Interviewer: How does a minibinder grip a helical surface where small and greasy side chains lie among charged ones? The target is an HPt domain-containing protein from Gammaproteobacteria.

Target sequence: MTNHVDRFQQALTVLAGHGHIKQRLIKAYEDHLDDIDEDELPIAMKQAYADLRQSMHQVTPLNGETPVCASVRKMSPEDACECASHVVVIFGELSRLRDDLAAGLPRSDDDPARVPPFLIKSV

Starting binder, 90 residues: SAALRFFETALREFLRALRAAARRGDEEEVRELARIFSEPIRNTLASFEDEEEEEEMEEILRRYAQDPENRPFAEAFLRKLRELRRRRRQ

In silico complex, binder last:
């Protein structure tokens, strides 16, 4: 635990970059997140990553495009922003877990912010 | 709006990571995280067509700057946003 927080940070660098949200989402996910082995993630993050992966692979590709490209192409801009938010939340949780191990302090500060739409249940 | 929700989510998570890096004395990580987050400020602002959403974005930053632990970072981001908003009026 781990190298995967670095992958999510790299994906966020692309998401933060230039271009349209859908193009940024496709590139960030394909370059850094698509090949993560779920078994290497903390238990608390496995379902969140699985839900993200399902969102990014739900559409059958056409004309040689990737599944990620096909799936993001079918998203509304709002859906794409929500997916980007899922990436940020996973980054935050992995970063917290890394920090807790280094500091020995539990995360006791409750943020009342709403849980993003990638809850345990799938769409 | 979805852009404002994404911005606030990213702000919250980045501020927490910045605080943790600062507590560890990791100046390189602080600079990198701040550099990364400066682009969501620019990109989110660029997505808006009216001043109401721009003002809501600024208010989000002001709200987070009320916490003394966030303040050094949130105020820096707020200064960046105000600079970018000034340029749009010119």
């Amino acid at each position: 635990m781990t190298n995967h927080v670095d992958r999510f940070q790299q994906a966020l660098t692309v998401l933060a970059g230039h271009g349209h949200i859908k193009q940024r989402l496709i590139k960030a996910y394909e370059d850094h997140l698509d090949d993560i082995d779920e078994d290497e993630l903390p238990i608390a993050m496995k379902q969140a990553y699985a839900d993200l992966r399902q969102s990014m692979h739900q559409v059958t590709p056409l004309n040689g495009e990737t599944p990620v490209c096909a799936s993001v192409r079918k998203m509304s801009p709002e859906d794409a922003c929500e997916c980007a938010s899922h990436v940020v939340v996973i980054f935050g949780e992995l970063s917290r877990l890394r920090d807790d191990l280094a500091a020995g302090l539990p995360r006791s500060d409750d943020d009342p912010a709403r849980v993003p739409p990638f809850l345990i249940k799938s769409v | 709006s979805a852009a404002l929700r994404f911005f606030e989510t990213a702000l919250r998570e980045f501020l927490r990571a910045l605080r943790a890096a600062a507590r560890r004395g990791d100046e390189e990580e602080v600079r990198e995280l701040a550099r990364i987050f400066s682009e969501p400020i620019r990109n989110t602002l660029a997505s808006f067509e009216d001043e109401e959403e721009e003002e809501e974005m600024e208010e989000i930053l002001r709200r987070y700057a009320q916490d003394p632990e966030n303040r050094p970072f949130a105020e820096a981001f707020l200064r960046k946003l105000r600079e970018l908003r000034r340029r749009r009026r010119q």

Designer: It has to cover nonpolar patches without crowding them, and accommodate the charges nearby. Every structure and binding effect here is inferred by computation, not observed. Each candidate is compared with the parent, the best design so far.

Interviewer: Start with R5H. Is binding increased, decreased or unchanged?

Designer: Essentially unchanged, by prediction. Arg5, in the binder's first helix, forms salt bridges with target Glu78 and Glu82, while histidine only grazes target Glu82 and Ser85. Those bridges seem dispensable, perhaps because water competes for them. The parent stays.

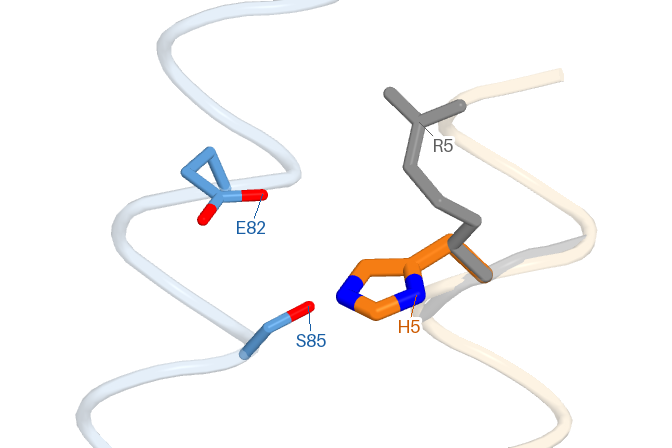
R5H beside target Glu82 and Ser85, with the old side chain gray, the new one orange and target residues blue. Here and below, any dashes link polar atoms that lie close in one sampled model; the description keeps to bonds found in a majority of the models.

Interviewer: Does the I36L candidate hold on more tightly?

Designer: Seemingly not; its predicted grip loosens greatly. Ile36, in the binder's second helix, rests against target Gln9 and Leu12. Leucine merely brushes target Thr13. The two are equally large but branch differently, so shape probably matters here.

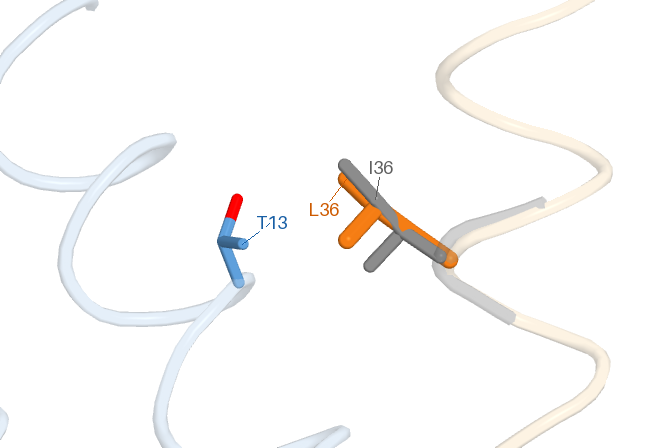
I36L with target Thr13.

Interviewer: Judge R5Y+R16L+L33Q: does binding drop?

Designer: Yes, sharply in the prediction. Leucine cannot reproduce binder Arg16's hydrogen bond to target Ser95 or its salt bridge to Asp99. Binder Arg5's bridges go too, and Leu33, lightly touching target Gln9 and Phe91, turns polar. No reliable pose emerges, and the blame can't be divided.

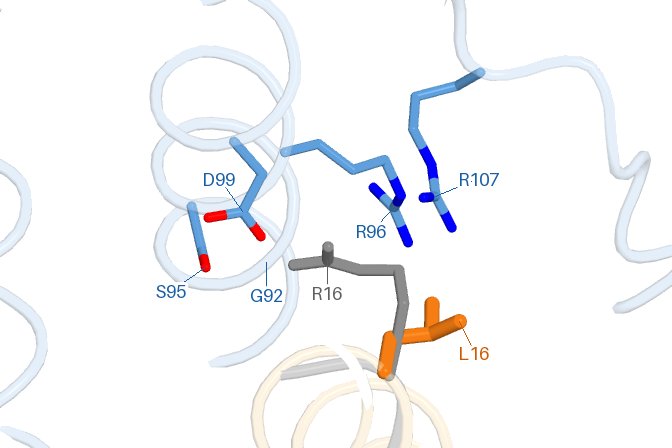
R16L laid onto the parent's pose, near target Ser95, Arg96 and Asp99.

Interviewer: Does A2G+I36V+N43K make a weaker binder?

Designer: Yes, weaker as modelled. Binder Ala2 sits against target Glu78 and Cys81, whereas glycine hardly reaches Cys81. Valine gives up Ile36's snug contacts. Lysine loses the hydrogen bonds from binder Asn43 to the backbone of target Ala16 and Gly17. Any of these losses could contribute.

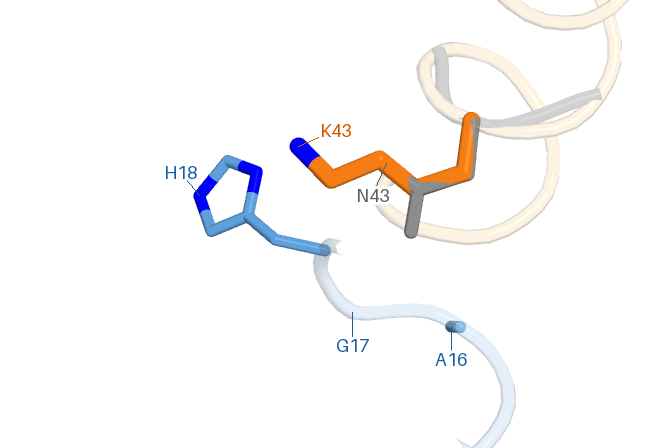
N43K beside target Ala16, Gly17 and His18.

Interviewer: Is R24Y+E39L+N43Q an improvement over the parent?

Designer: No, a predicted step backward. Binder Tyr24 trades arginine's salt bridge with target Asp99 for packing and a backbone hydrogen bond. Binder Leu39 still covers target Ala16, and Gln43 keeps the bond to Gly17 but not to Ala16. Farther off, binder Phe6 leaves target Val88, and Ala2 leaves Glu78. No single cause is isolated.

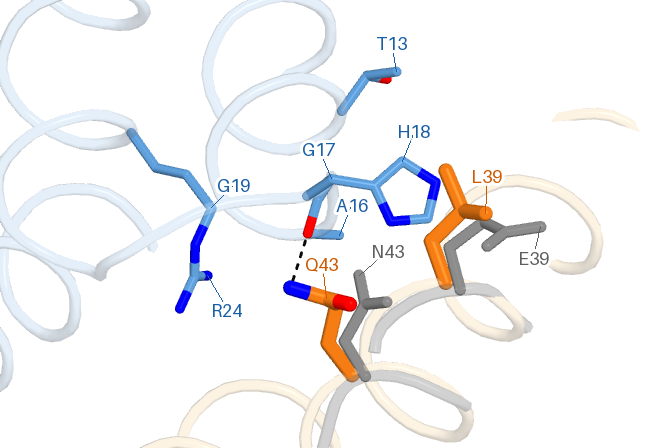
N43Q and E39L near target Ala16, Gly17 and His18.

Interviewer: How would you classify the effect of A2D+E29G+E39R?

Designer: A large decrease in predicted binding, with no trustworthy pose. Aspartate would bring negative charge toward target Glu78. Glycine removes binder Glu29's salt bridge to target Arg98 and may soften the helix, while arginine reverses the charge beside target Ala16. These remain possibilities only.

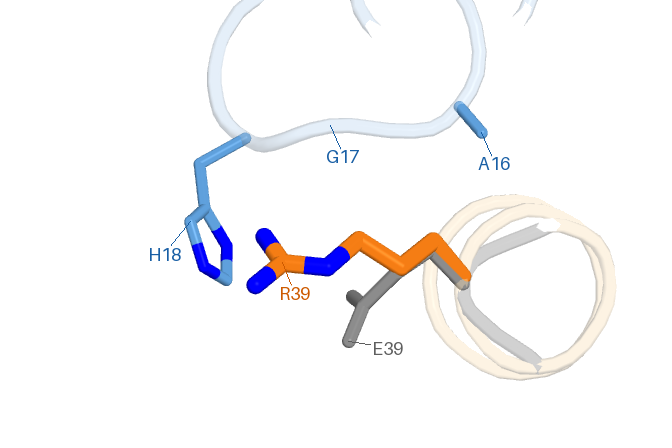
E39R laid onto the parent's pose, near target Ala16, Gly17 and His18.

Interviewer: Does R16A+E32D+E39N grip more tightly?

Designer: Seemingly not; the modelled grip loosens. Alanine at binder position 16 loses arginine's contacts with target Ser95, Arg96 and Asp99. Binder Asp32 drops glutamate's faint touch on target Gln9 and Thr13, while Asn39 stays against Ala16. Shorter reach may be the trouble, but the mutations aren't separated.

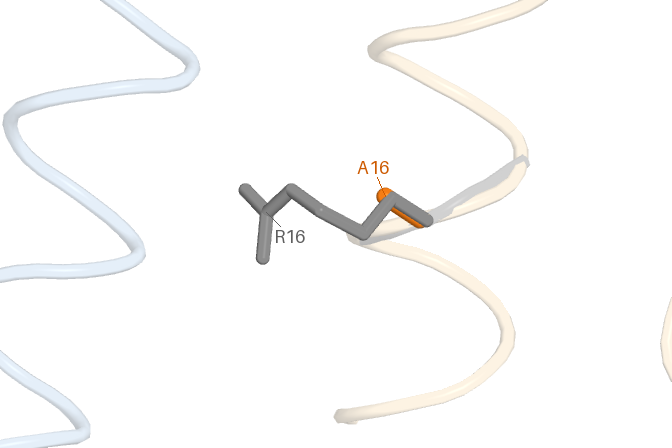
R16A, with no target residue near enough to draw.

Interviewer: Judge A2L: does binding drop?

Designer: Yes, the computed drop is steep. Leucine lies against target Pro77 and Glu78 instead of Glu78 and Cys81, and binder Arg5 loses its bridge to target Glu82. Since R5H tolerates that loss, I suspect the added bulk disturbs how this end of the helix sits.

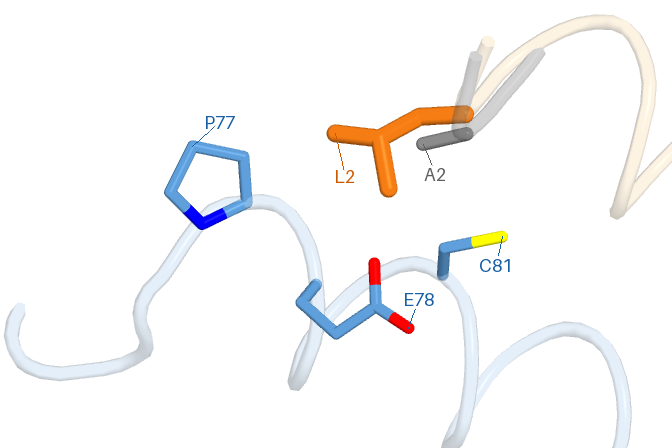
A2L with target Pro77, Glu78 and Cys81.

Interviewer: Does F6V weaken the binder?

Designer: Yes, it is predicted to be weaker. The ring of binder Phe6 spreads across target Ala84, Ser85 and Val88. Valine scarcely reaches Ser85, and binder Ala2 slips off target Glu78. Such small target residues probably leave room that takes a large side chain to fill.

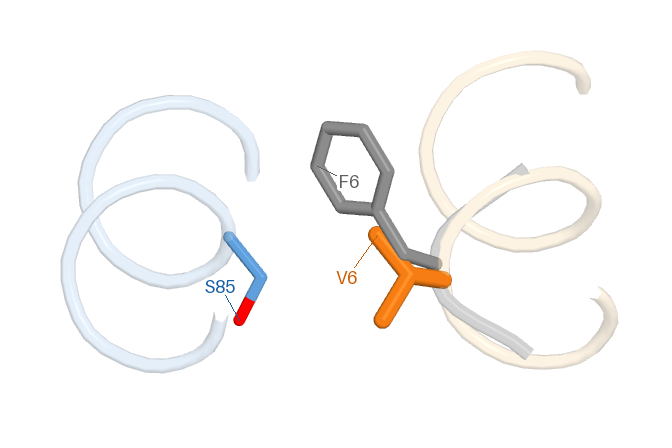
F6V beside target Ser85.

Interviewer: Does E13R improve on the parent?

Designer: No, it is a long step backward in the model. Binder Glu13 lies along target Val88 and Gly92 and pairs with Arg96. Arginine would turn that attraction into repulsion, which plausibly explains why no dependable pose is found.

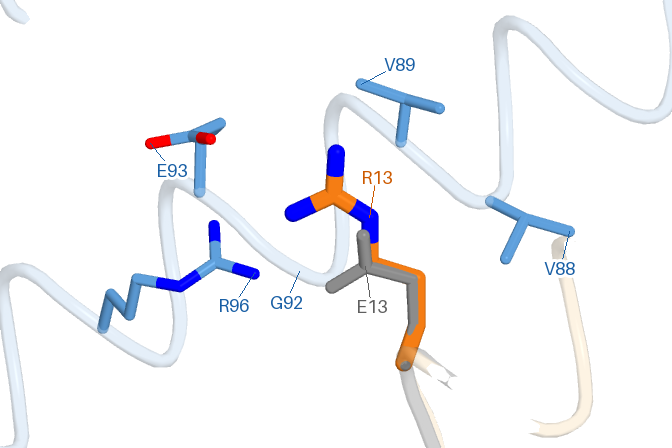
E13R laid onto the parent's pose, near target Val88, Gly92 and Arg96.

Interviewer: With E29Q, is binding increased, decreased or unchanged?

Designer: Increased, the prediction says. Binder Glu29 pairs with target Arg98, whereas glutamine hydrogen-bonds to target Gln9. A neutral amide can both donate and accept hydrogen bonds and is cheaper to pull out of water, which may suit this spot. This candidate becomes the parent.

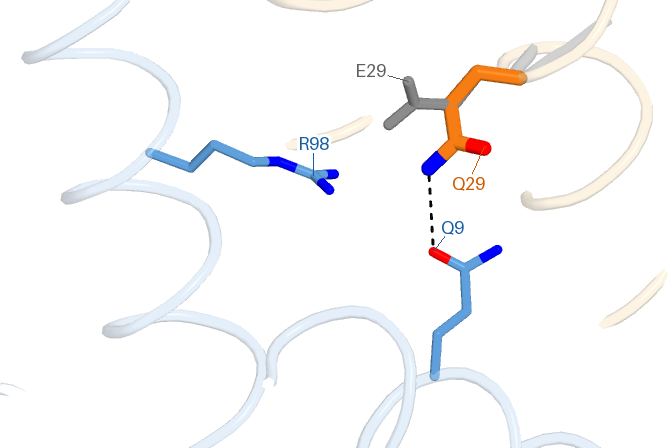
E29Q with target Gln9 and Arg98.

Interviewer: Does T9V+E39K+P40L hold on more tightly?

Designer: Seemingly yes; its predicted grip is far tighter. Binder Thr9 only skims the target, while valine, swapping a hydroxyl for a methyl, settles onto target Ser85 and Val88. Binder Lys39 keeps contact with target Ala16 and adds a hydrogen bond to the backbone of Thr13. Binder Leu40 meets Ala16 as proline does, but may make a more regular helix.

Elsewhere, binder Asn43 closes onto target Gly17 and His18, while binder Arg16 loses its bond to target Ser95. The credit belongs to the set, and all three mutations join E29Q in the new parent.

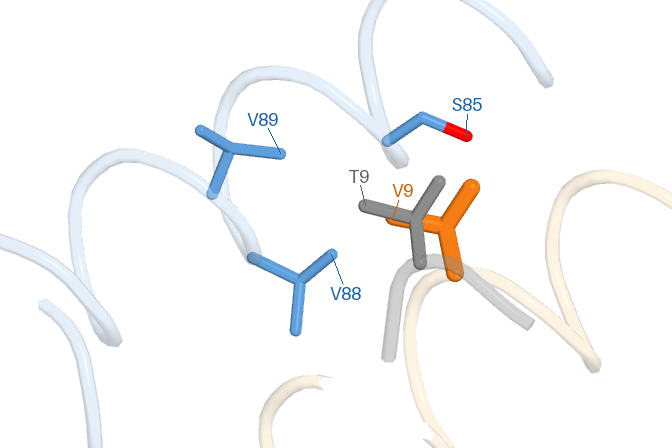
T9V with target Ser85, Val88 and Val89.

Interviewer: Judge A34M: does binding drop?

Designer: No, it is expected to hold steady. Binder Ala34 just grazes target Leu119, and methionine finds no lasting contact. Binder Phe73 leaves target Val115 at no apparent cost. The parent stays.

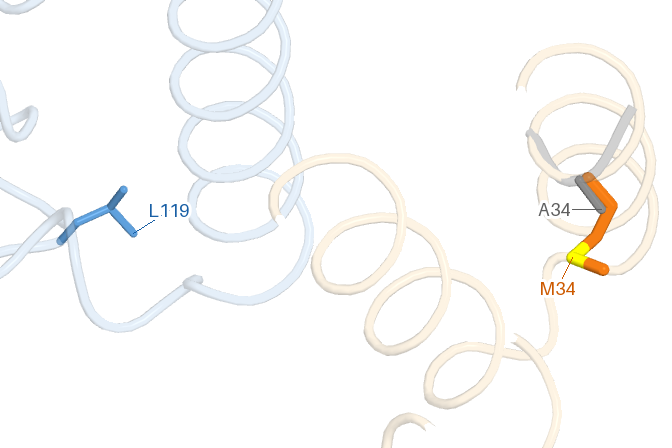
A34M near target Leu119.

Interviewer: Does I36K make a weaker binder?

Designer: Yes, much weaker by prediction. In this parent, Ile36 only lightly touches target Gln9, Leu12, Thr13 and Ala16. Lysine leans on Gln9 and hydrogen-bonds to Thr13, so the contacts alone don't explain the loss. Partly burying a charge may be costly, though I36L suggests isoleucine's shape also matters.

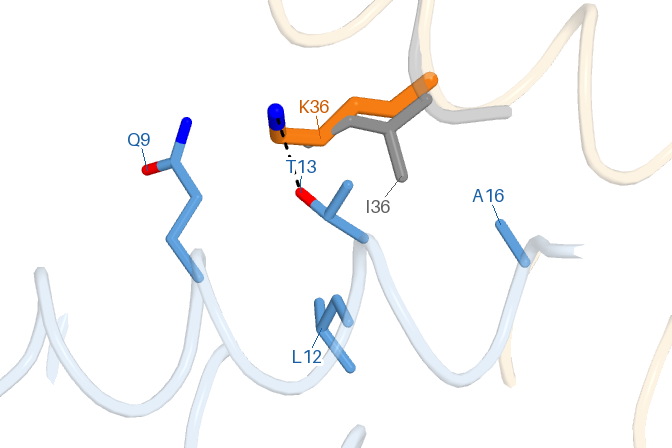
I36K among target Gln9, Leu12, Thr13 and Ala16.

Interviewer: Is A3G an improvement?

Designer: No, it is computed to be on par. Either residue at binder position 3 only brushes target Cys81, so the methyl seems to add little. Some distant contacts with target Val115, Pro116 and Leu119 disappear without evident penalty. The parent is kept.

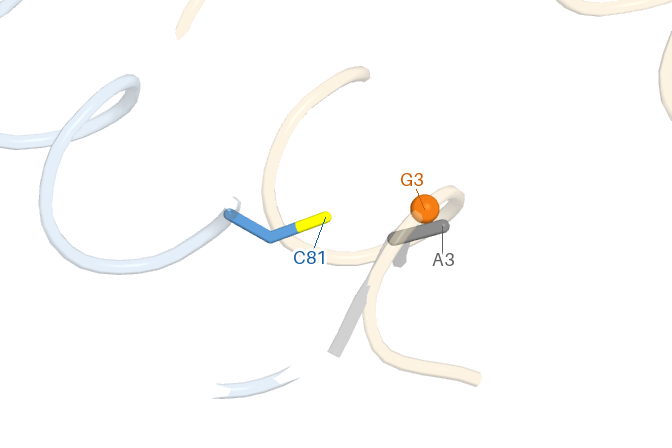
A3G beside target Cys81.

Interviewer: How would you classify R19L+K39M+P72Y?

Designer: Predicted binding is about unchanged. Binder Leu19 grazes target Pro112, where arginine has no steady partner. Binder Met39 stays on target Ala16 but loses the bond to Thr13. In the fourth helix, binder Tyr72 adds target Ile120 to proline's contact with Val115. These changes may be minor or may cancel, and none is carried forward.

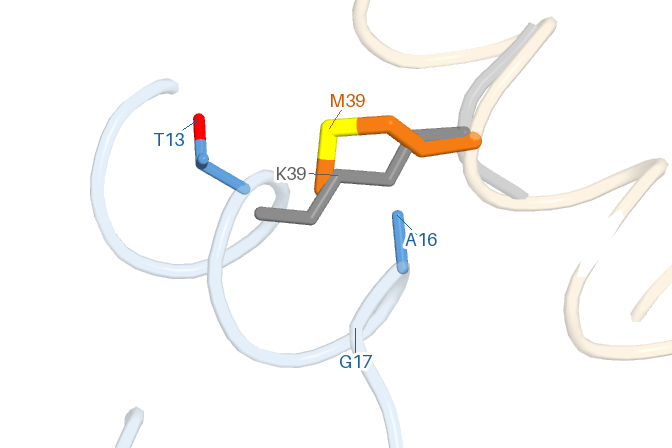
K39M with target Thr13, Ala16 and Gly17.

Interviewer: Which design comes out best overall?

Designer: The one carrying T9V+E29Q+E39K+P40L, predicted to bind far better than the start, with a confidently modelled interface.

Its sequence: SAALRFFEVALREFLRALRAAARRGDEEQVRELARIFSKLIRNTLASFEDEEEEEEMEEILRRYAQDPENRPFAEAFLRKLRELRRRRRQ

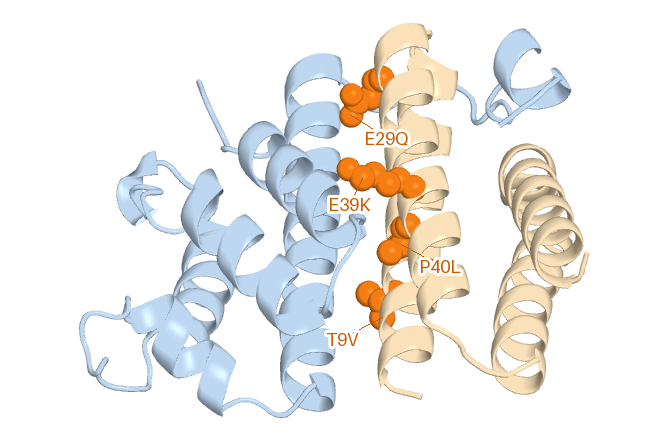
The final complex, with the target pale blue, the binder pale orange and side chains that differ from the start as orange spheres.

Interviewer: So what does this target want from a binder?

Designer: On the binder's first helix, the predictions favor a small Ala2 against target Cys81, a broad Phe6 over target Ala84, Ser85 and Val88, and an acidic Glu13 facing target Arg96. Binder Phe14 and Ala17 also cover target Leu12 and Phe91, though neither is varied.

On the second helix, they favor a neutral Gln29 toward target Gln9 and isoleucine at 36. Binder Val9, Lys39 and Leu40 are favored as a group, and Asn43 supplies hydrogen bonds to the backbone of target Ala16 and Gly17. Binder positions 3, 5 and 34 tolerate the single substitutions tried, and extra contacts with the target's tail bring no clear gain.

The predictions argue against bulk at binder position 2, a smaller side chain at 6, positive charge at 13, and either leucine or lysine at 36.